The target is an N-acetyltransferase from the Pseudomonas aeruginosa group.

Target sequence: MELLRGQPELLRDGIDPLQIRFEPITDEAIEASQLWGKDAELYRWEDVPSWKDKDRKGFDLSLWYGFQLCGLCYATPRKSSICIKLILLEGNPDDSHPLKGEVASLALLAIDYYARMIKCTEIEVQDPEPLVVPWYQELGFAYVEDGRLVIQVNG

Starting minibinder sequence: QSEEEERYREFLELLSLMKREFRKLFKEYLRAVRGGDTEGAKVLLVQLQVYMAIFRQIQKNYEDDTDDEGGEAIRFFQAYLYIPLYIIKKYQQ

Structure prediction before any mutation:
């Protein structure tokens, strides 16, 4: 259970943990994401500052390996529950980036720590794409009775 | 008013939790290194770096609301974290 919660399943040989950087979504991250290509239009990462103005507890994260942007995510706590919602998660579409296959688990590790600090007890994936649901379930997410895809946050 | 006191108490609770969690992770990291568990040490190092990112987020959220005692606690906590992280970085070279 604890080995699966937010920990990378496997850090391959050759991954230098000191090159992994967890940063806010800055202008640098937004510019780097726009270089990811034409499909970046599906996620409006340039709107993150506007989202943060409306939600100070929102968690914006850019994931880097050295100077290469590998992933982006945004999560925010629900107002009426002790639940944090993962709103958006996007990995670098270039299959050669050093953290390929690790972006979601590294992002969820950071969200898990943040959720514990703000006393959330659940992480929910908002409107998951059906094709990626099995990937979340492998990480430990499960559908609960109300239909949400959720993982419990433990101390 | 009471909102400021509530946020300050929340901040102090977060600092206490962060100190406890960091010490736990750092002790586990040292055990992994001493025991030759290279893969475990790599995972724990990532967790320590995540923890520092969370600390920076919390610091940013509460920076404007701290008084002199709160400001001293933040500076002390920052110094407390940087020495172990520097040692970790040196051992990974």
């Amino acid at each position: 259970m604890e080995l699966l919660r937010g920990q990378p399943e496997l850090l391959r040989d050759g991954i230098d943990p000191l090159q992994i950087r967890f940063e806010p979504i800055t202008d640098e991250a937004i510019e780097a994401s726009q270089l990811w290509g034409k499909d970046a239009e599906l996620y409006r990462w340039e709107d993150v500052p506007s989202w943060k103005d409306k939600d100070r507890k929102g968690f914006d994260l850019s994931l880097w390996y050295g100077f290469q942007l590998c992933g982006l995510c945004y999560a925010t706590p629900r107002k009426s529950s002790i639940c944090i919602k993962l709103i958006l998660l996007e990995g670098n579409p270039d299959d050669s980036h050093p953290l390929k296959g690790e972006v979601a688990s590294l992002a969820l590790l950071a969200i898990d720590y943040y959720a514990r600090m703000i006393k959330c007890t659940e992480i929910e994936v908002q409107d998951p794409e059906p094709l990626v649901v099995p990937w979340y379930q492998e990480l430990g997410f499960a559908y609960v009775e109300d239909g949400r895809l959720v993982i419990q946050v433990n101390g | 008013q009471s909102e400021e006191e509530e946020r300050y108490r929340e901040f102090l609770e977060l600092l206490s939790l962060m100190k406890r969690e960091f010490r736990k992770l750092f002790k586990e990291y040292l055990r992994a290194v001493r025991g030759g568990d290279t893969e475990g040490a790599k995972v724990l190092l990532v967790q320590l770096q995540v923890y520092m990112a969370i600390f920076r987020q919390i610091q940013k959220n509460y920076e404007d609301d701290t008084d002199d005692e709160g400001g001293e606690a933040i500076r002390f906590f920052q110094a407390y974290l940087y020495i172990p992280l520097y040692i970790i970085k040196k051992y990974q070279q």

All structures and binding effects described here are computed, not measured, and may be mistaken.

## Round 1: L17M+K42Y+I58M

The starting binder, the first reference, receives L17M+K42Y+I58M. Its L17 (helix 1) and I58 (helix 2) rest against target M117, while K42 (helix 2) lies against target P17. Relative to the reference, the mutations leave the predicted association essentially unaltered, and they are dropped. Y42 covers target L11 and P17 and hydrogen-bonds to the backbone of target I15, but both new methionines largely lose touch with target M117. Gain and loss may cancel.

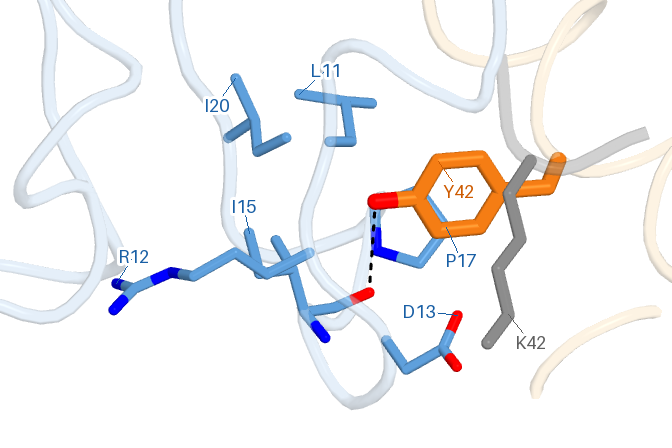
K42Y beside target L11, I15 and P17, with the old side chain in gray, the new one in orange and target residues in blue. Dashes in these pictures mark polar contacts in a single prediction; the text follows the consensus of the predictions, so the two can differ.

## Round 2: E13R+E21Q+L25F

All of E13R+E21Q+L25F falls in helix 1, where E13 forms a salt bridge with target K119, E21 leans on target M117 and L25 grazes target Y113. The modelled interaction is undisturbed, and the reference stands. R13 places a positive charge near target K119, Q21 has no lasting contact, and F25 still only brushes target Y113. The salt bridge therefore seems dispensable.

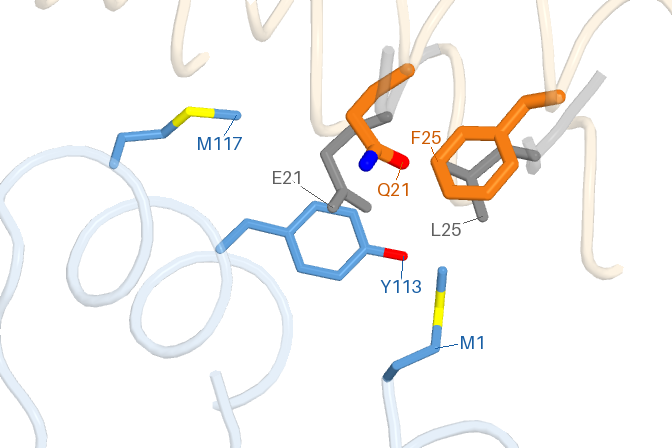
L25F and E21Q with target Y113 and M117.

## Round 3: V50E

V50E replaces a helix 2 valine nestled among target F22, L109, A110 and Y113. Applied to the reference, it is predicted to disfavor binding strongly, and it is rejected. The variant cannot be placed reliably on the target. Burying a carboxylate in this hydrophobic pocket would probably strip away its water without offering a counter-charge.

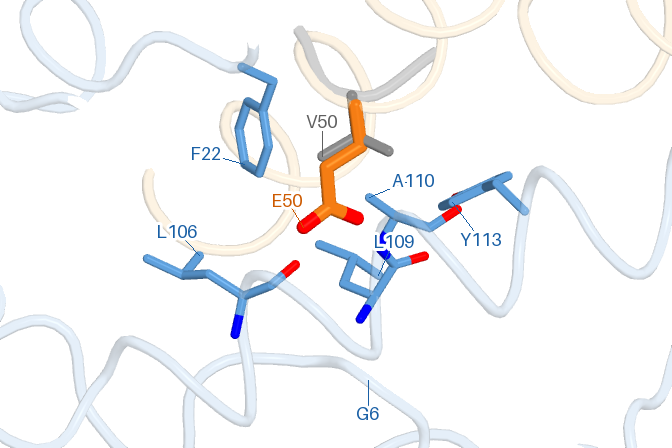
V50E, laid onto the earlier design's pose, among target F22, L109, A110 and Y113.

## Round 4: V46F+I58W+K89F

V46F+I58W+K89F introduces aromatic side chains. Binder V46 sits against target P17 and F22, I58 meets target M117, and K89 in helix 3 has no regular partner. This binder is predicted to underperform the reference by a wide margin and is discarded. No dependable binding mode emerges. Large rings at 46 or 58 may overcrowd the interface, although no single mutation can be blamed.

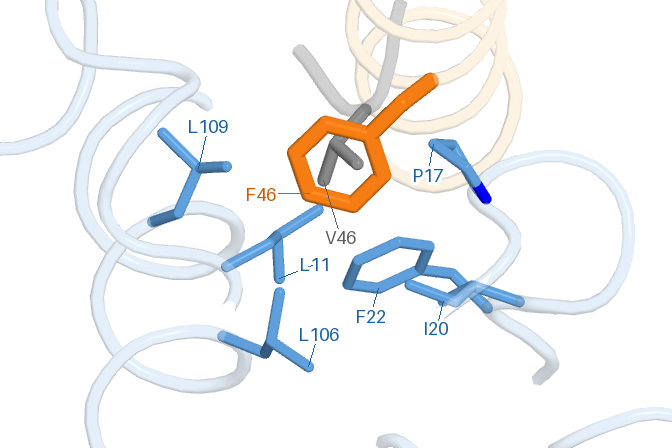
V46F with target L11, P17, I20 and F22.

## Round 5: E13N+Q57E+N61E

E13N+Q57E+N61E alters the salt-bridging E13 and the far end of helix 2. There, Q57 lightly touches target K52, G58, D60 and Y114, and N61 skims target R56 and Y114. Relative to the reference, the mutations greatly weaken the computed association and are set aside. The position of the binder becomes uncertain. Since round 2 tolerates losing the salt bridge, suspicion falls on the glutamates, particularly E57, which could be repelled by target D60.

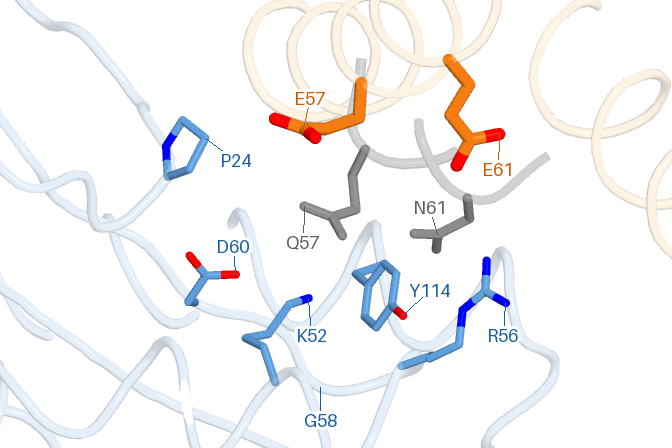
Q57E and N61E, laid onto the earlier design's pose, near target K52, R56, D60 and Y114.

## Round 6: E13V+M18F+I58V

E13V+M18F+I58V changes the partner of target K119 together with M18 and I58, both of which contact target M117. The predicted interaction holds at about the same strength, so the reference remains. V13 makes no stable contact, while F18 and V58 still reach target M117. Binder L14 and L17 leave that methionine as I54 joins it, and binder Q47 loses its hydrogen bond to target Y113. The patch around target M117 apparently accepts several hydrophobic arrangements.

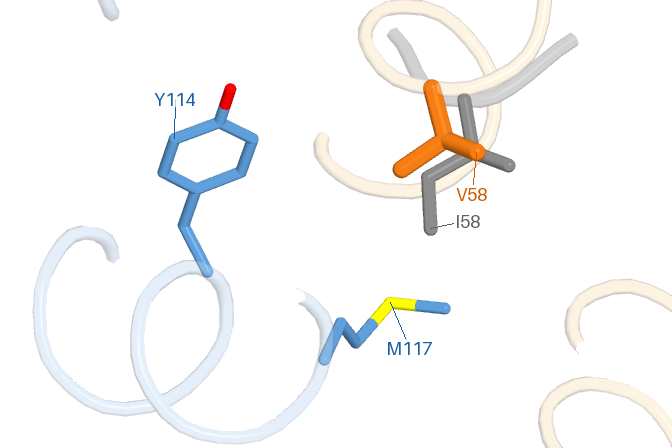
I58V with target Y114 and M117.

## Round 7: L45F+K60Y+L85I

In L45F+K60Y+L85I, only L45 in helix 2 starts with a steady partner, target L18; K60 (helix 2) and L85 (helix 3) have none. Applied to the reference, the set favors binding in the prediction and becomes the new reference. F45 spans target P17 and L18, Y60 lies against target K52, and I85 just reaches target L18. Binder V46 and Q49 also gain contact with target L11 and F22, respectively. Broader nonpolar coverage plausibly explains the gain, with the individual shares unresolved.

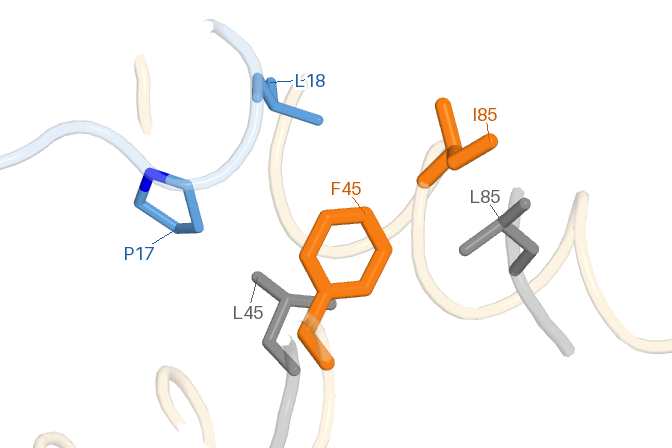
L45F and L85I with target P17 and L18.

## Round 8: R7Y+E39I+I88K

R7Y+E39I+I88K touches all three helices. Binder R7 and E39 lie near like charges, target R56 and D13 respectively, and I88 rests on target L18. The resulting binder falls far short of the reference in predicted binding and is not kept. Y7 meets target K57, I39 has no steady partner, and K88 remains against target L18; binder Q47 loses its hydrogen bond to target Y113. A charge beside the target's leucine may outweigh any relief of repulsion, though the contacts do not clearly explain so large a loss.

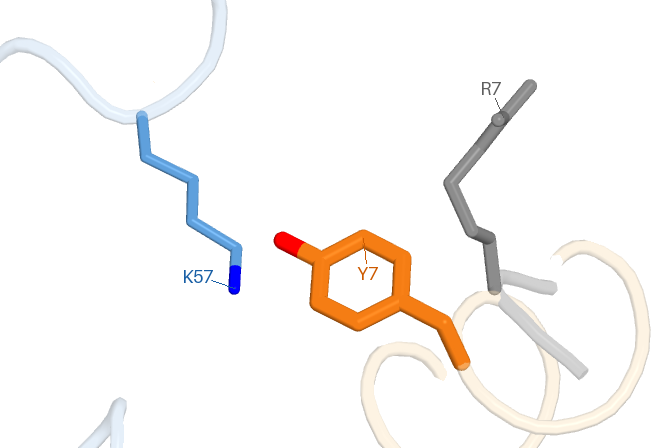
R7Y near target K57, with the old binder laid onto the new pose.

## Round 9: E13Q

E13Q neutralizes a helix 1 glutamate that, in the current reference, no longer contacts the target consistently. The mutation strengthens the predicted association and is carried forward. Q13 has no consistent contact either, so the interface offers no explanation.

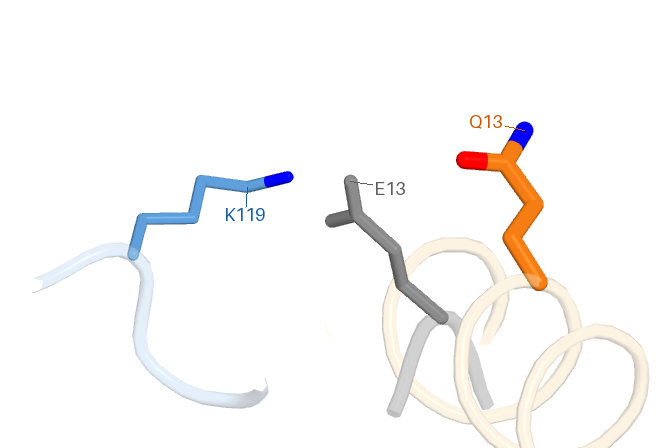
E13Q with target K119.

## Round 10: V43I+V50A+I58L

V43I+V50A+I58L varies hydrophobic side chains along helix 2. V43 touches target P8 and L11, V50 fills the pocket of target F22, L109, A110 and Y113, and I58 lies on target Y114. Due to these mutations, the modelled interaction is undermined, and they are dropped. I43 additionally reaches target L4 and L58 reaches target M117, but A50 no longer meets target A110, and the bond from binder Q47 to target Y113 disappears. An underfilled pocket is a likely, though unisolated, cause.

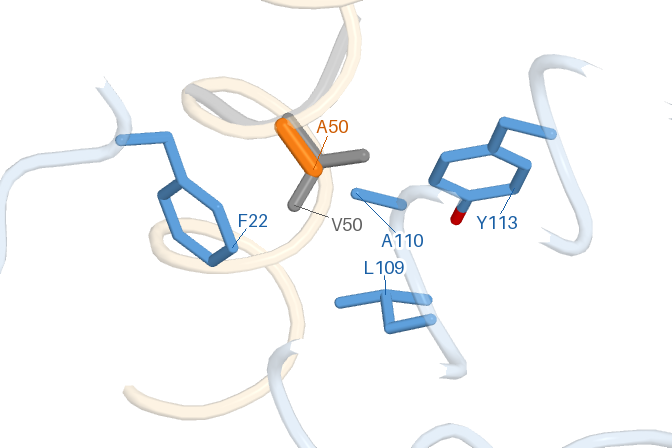
V50A among target F22, L109, A110 and Y113.

## Round 11: E39K+Q49L+I54V

E39K+Q49L+I54V also lies within helix 2. E39 is near the acidic target D13, Q49 hydrogen-bonds to the backbone of target P17 and I20 while touching target F22, and I54 contacts target F59, A110, Y113 and Y114. Applied to the reference, the combination is expected to favor binding, and it is adopted. K39 lies against target P8, L49 against target I20 and F22, and V54 against target Y113 and Y114, while binder I58 regains target M117. Relieved repulsion and a more hydrophobic residue at 49 may together outweigh the lost hydrogen bonds.

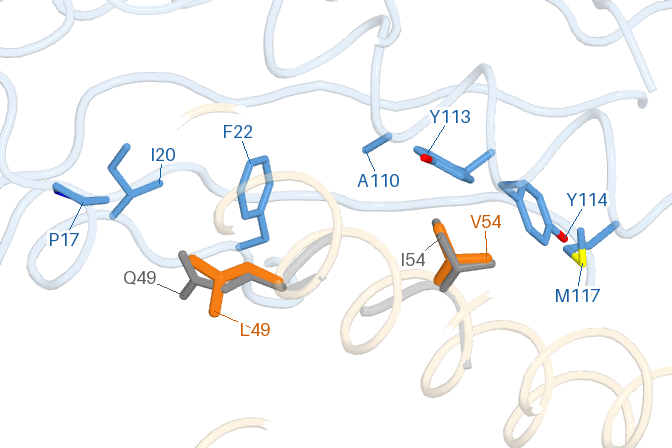
I54V and Q49L with target I20, F22, Y113 and Y114.

## Round 12: M18K+Q47S+A53V

M18K+Q47S+A53V changes M18, which rests on target M117, Q47, which both hydrogen-bonds to and lies against target Y113, and A53, which faces target F22. This binder is computed to underperform the reference severely and is rejected. K18 stays on target M117, S47 scarcely reaches target Y113, and V53 extends to target E23 and L61. Elsewhere, binder E21 loses a salt bridge with target R116, binder I85 leaves target L18 and binder I88 leaves target P17. The larger residue at 53 may shift the binder, or the charge at 18 may suit its nonpolar neighbor poorly.

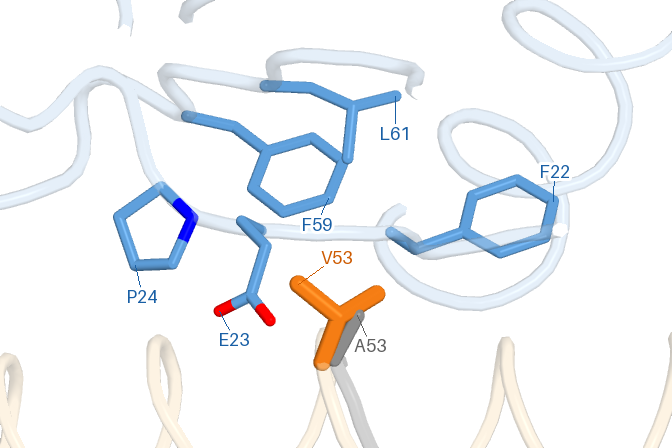
A53V with target F22, E23 and L61.

## Round 13: Q47K+N61A

Q47K+N61A replaces two helix 2 amides. Q47 hydrogen-bonds to target Y113; N61 hydrogen-bonds to target Y114 and, through its backbone, to target R56, and also touches target K57. Relative to the reference, the pair strengthens the predicted association and is retained. K47 only grazes target L109 and Y113, and A61 keeps target K57. Binder Y51 gains target M117, V54 gains target A110, and Q57 switches its backbone partners from target R56 and G58 to D60. The helix may seat more favorably, helped by alanine's helical preference, and the lost hydrogen bonds appear expendable.

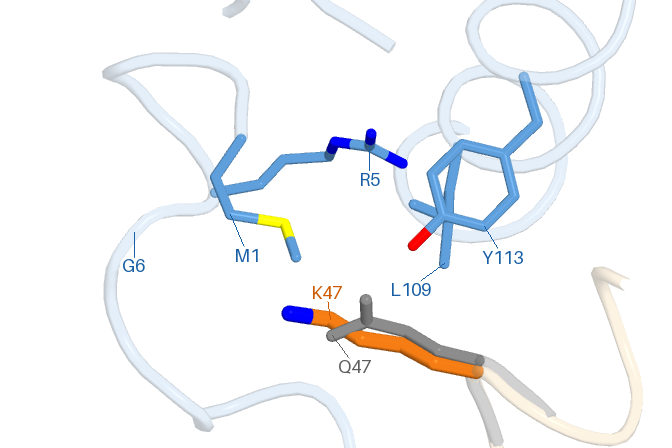
Q47K with target L109 and Y113.

## Round 14: Y51R

Y51R replaces a helix 2 tyrosine lying across target Y113 and M117. The predicted interaction is undisturbed, and the reference is unchanged. R51 keeps target Y113 but gives up M117 and approaches the like charge of target R116. New contacts from helix 1, including binder L17 with target M117 and binder M18 with target Y113, may compensate.

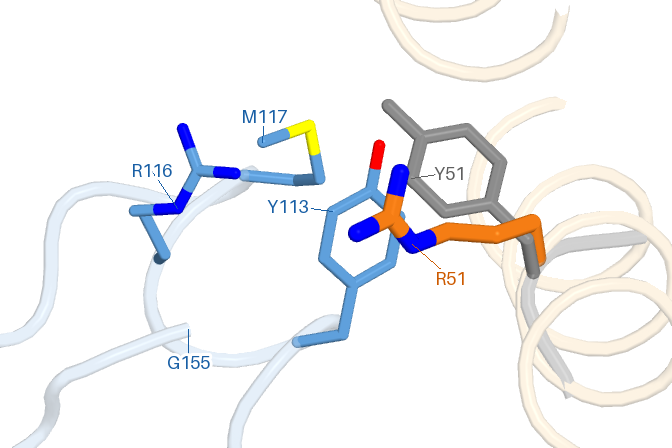
Y51R with target Y113, R116 and M117.

## Round 15: I85L

I85L restores the original leucine in helix 3, where I85 now sits against target L18. Applied to the reference, it disfavors binding in the model, so isoleucine stays. L85 has no persistent target contact, and binder I88 also loses target L18. Because the side chains are isomers, shape is the likely cause, with β-branched isoleucine better supporting this patch. This suggests that L85I contributes to the gain in round 7.

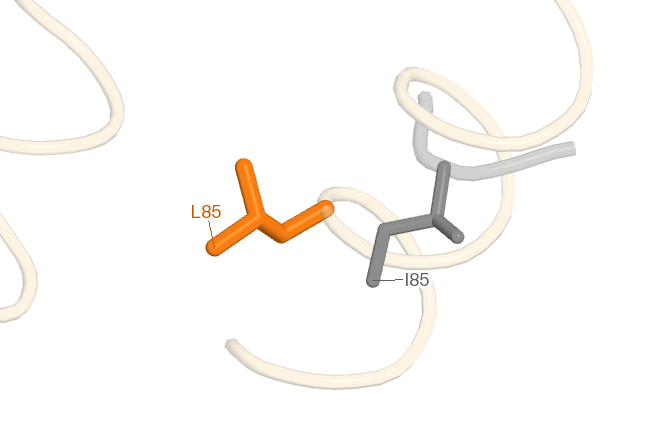
I85L, with the old binder laid onto the new pose and no target residue close enough to be drawn.

## Round 16: E21Q+I85T+I88F

E21Q+I85T+I88F changes E21, salt-bridged to target R116, along with I85, on target L18, and I88, on target P17 and L18. This binder is predicted to underperform the reference and is not adopted. Q21 loses the bridge, T85 only brushes target L18, and F88 keeps the contacts of its predecessor. Weaker packing at 85 would agree with round 15, although the missing bridge may also matter.

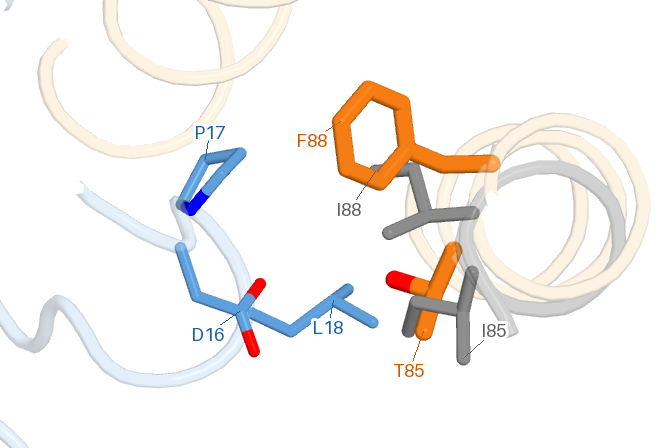
I88F and I85T with target D16, P17 and L18.

## The final design and the target's preferences

The best design is that of round 13, carrying E13Q+E39K+L45F+Q47K+Q49L+I54V+K60Y+N61A+L85I. It is predicted to bind far better than the starting binder, with a confidently modelled interface.

Final sequence: QSEEEERYREFLQLLSLMKREFRKLFKEYLRAVRGGDTKGAKVLFVKLLVYMAVFRQIQYAYEDDTDDEGGEAIRFFQAYLYIPIYIIKKYQQ

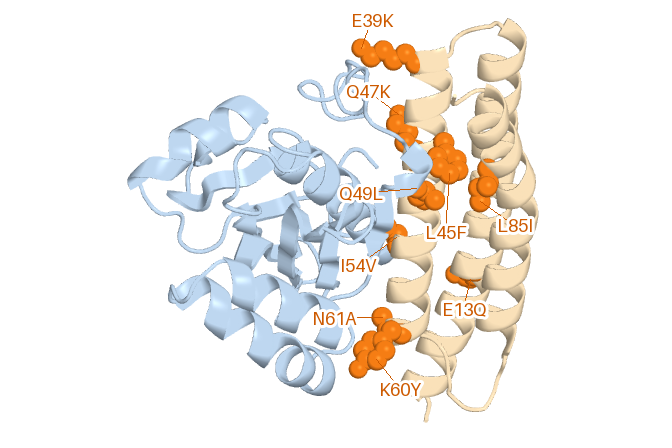
The final complex, with the target in pale blue, the binder in pale orange and side chains that differ from the start as orange spheres.

The predictions favor a hydrophobic face on binder helix 2, centered on V50 in the pocket of target F22, L109, A110 and Y113. Around it, binder V46, L49 and A53 cover target F22, while V54 and I58 meet target Y114. A second nonpolar patch, target P17 and L18, is served by binder F45, I85 and I88, with isoleucine preferred to leucine at 85. Target M117, covered by binder L14, M18, Y51 and I58, is more forgiving.

At the edges, the favored design has a neutral Q57 bonding to target K52 and D60, an aromatic Y60 against target K52 and R56, a small A61, and E21 paired with target R116. It also has lysine at 39, near the acidic target D13, and glutamine at 13, whose benefit is unexplained.

The predictions argue most clearly against an acidic side chain at binder position 50. Less certainly, because these mutations appear only in combinations, they disfavor alanine at 50, large rings at 46 or 58, extra bulk at 53, glutamates at 57 and 61, and lysine at 18 or 88.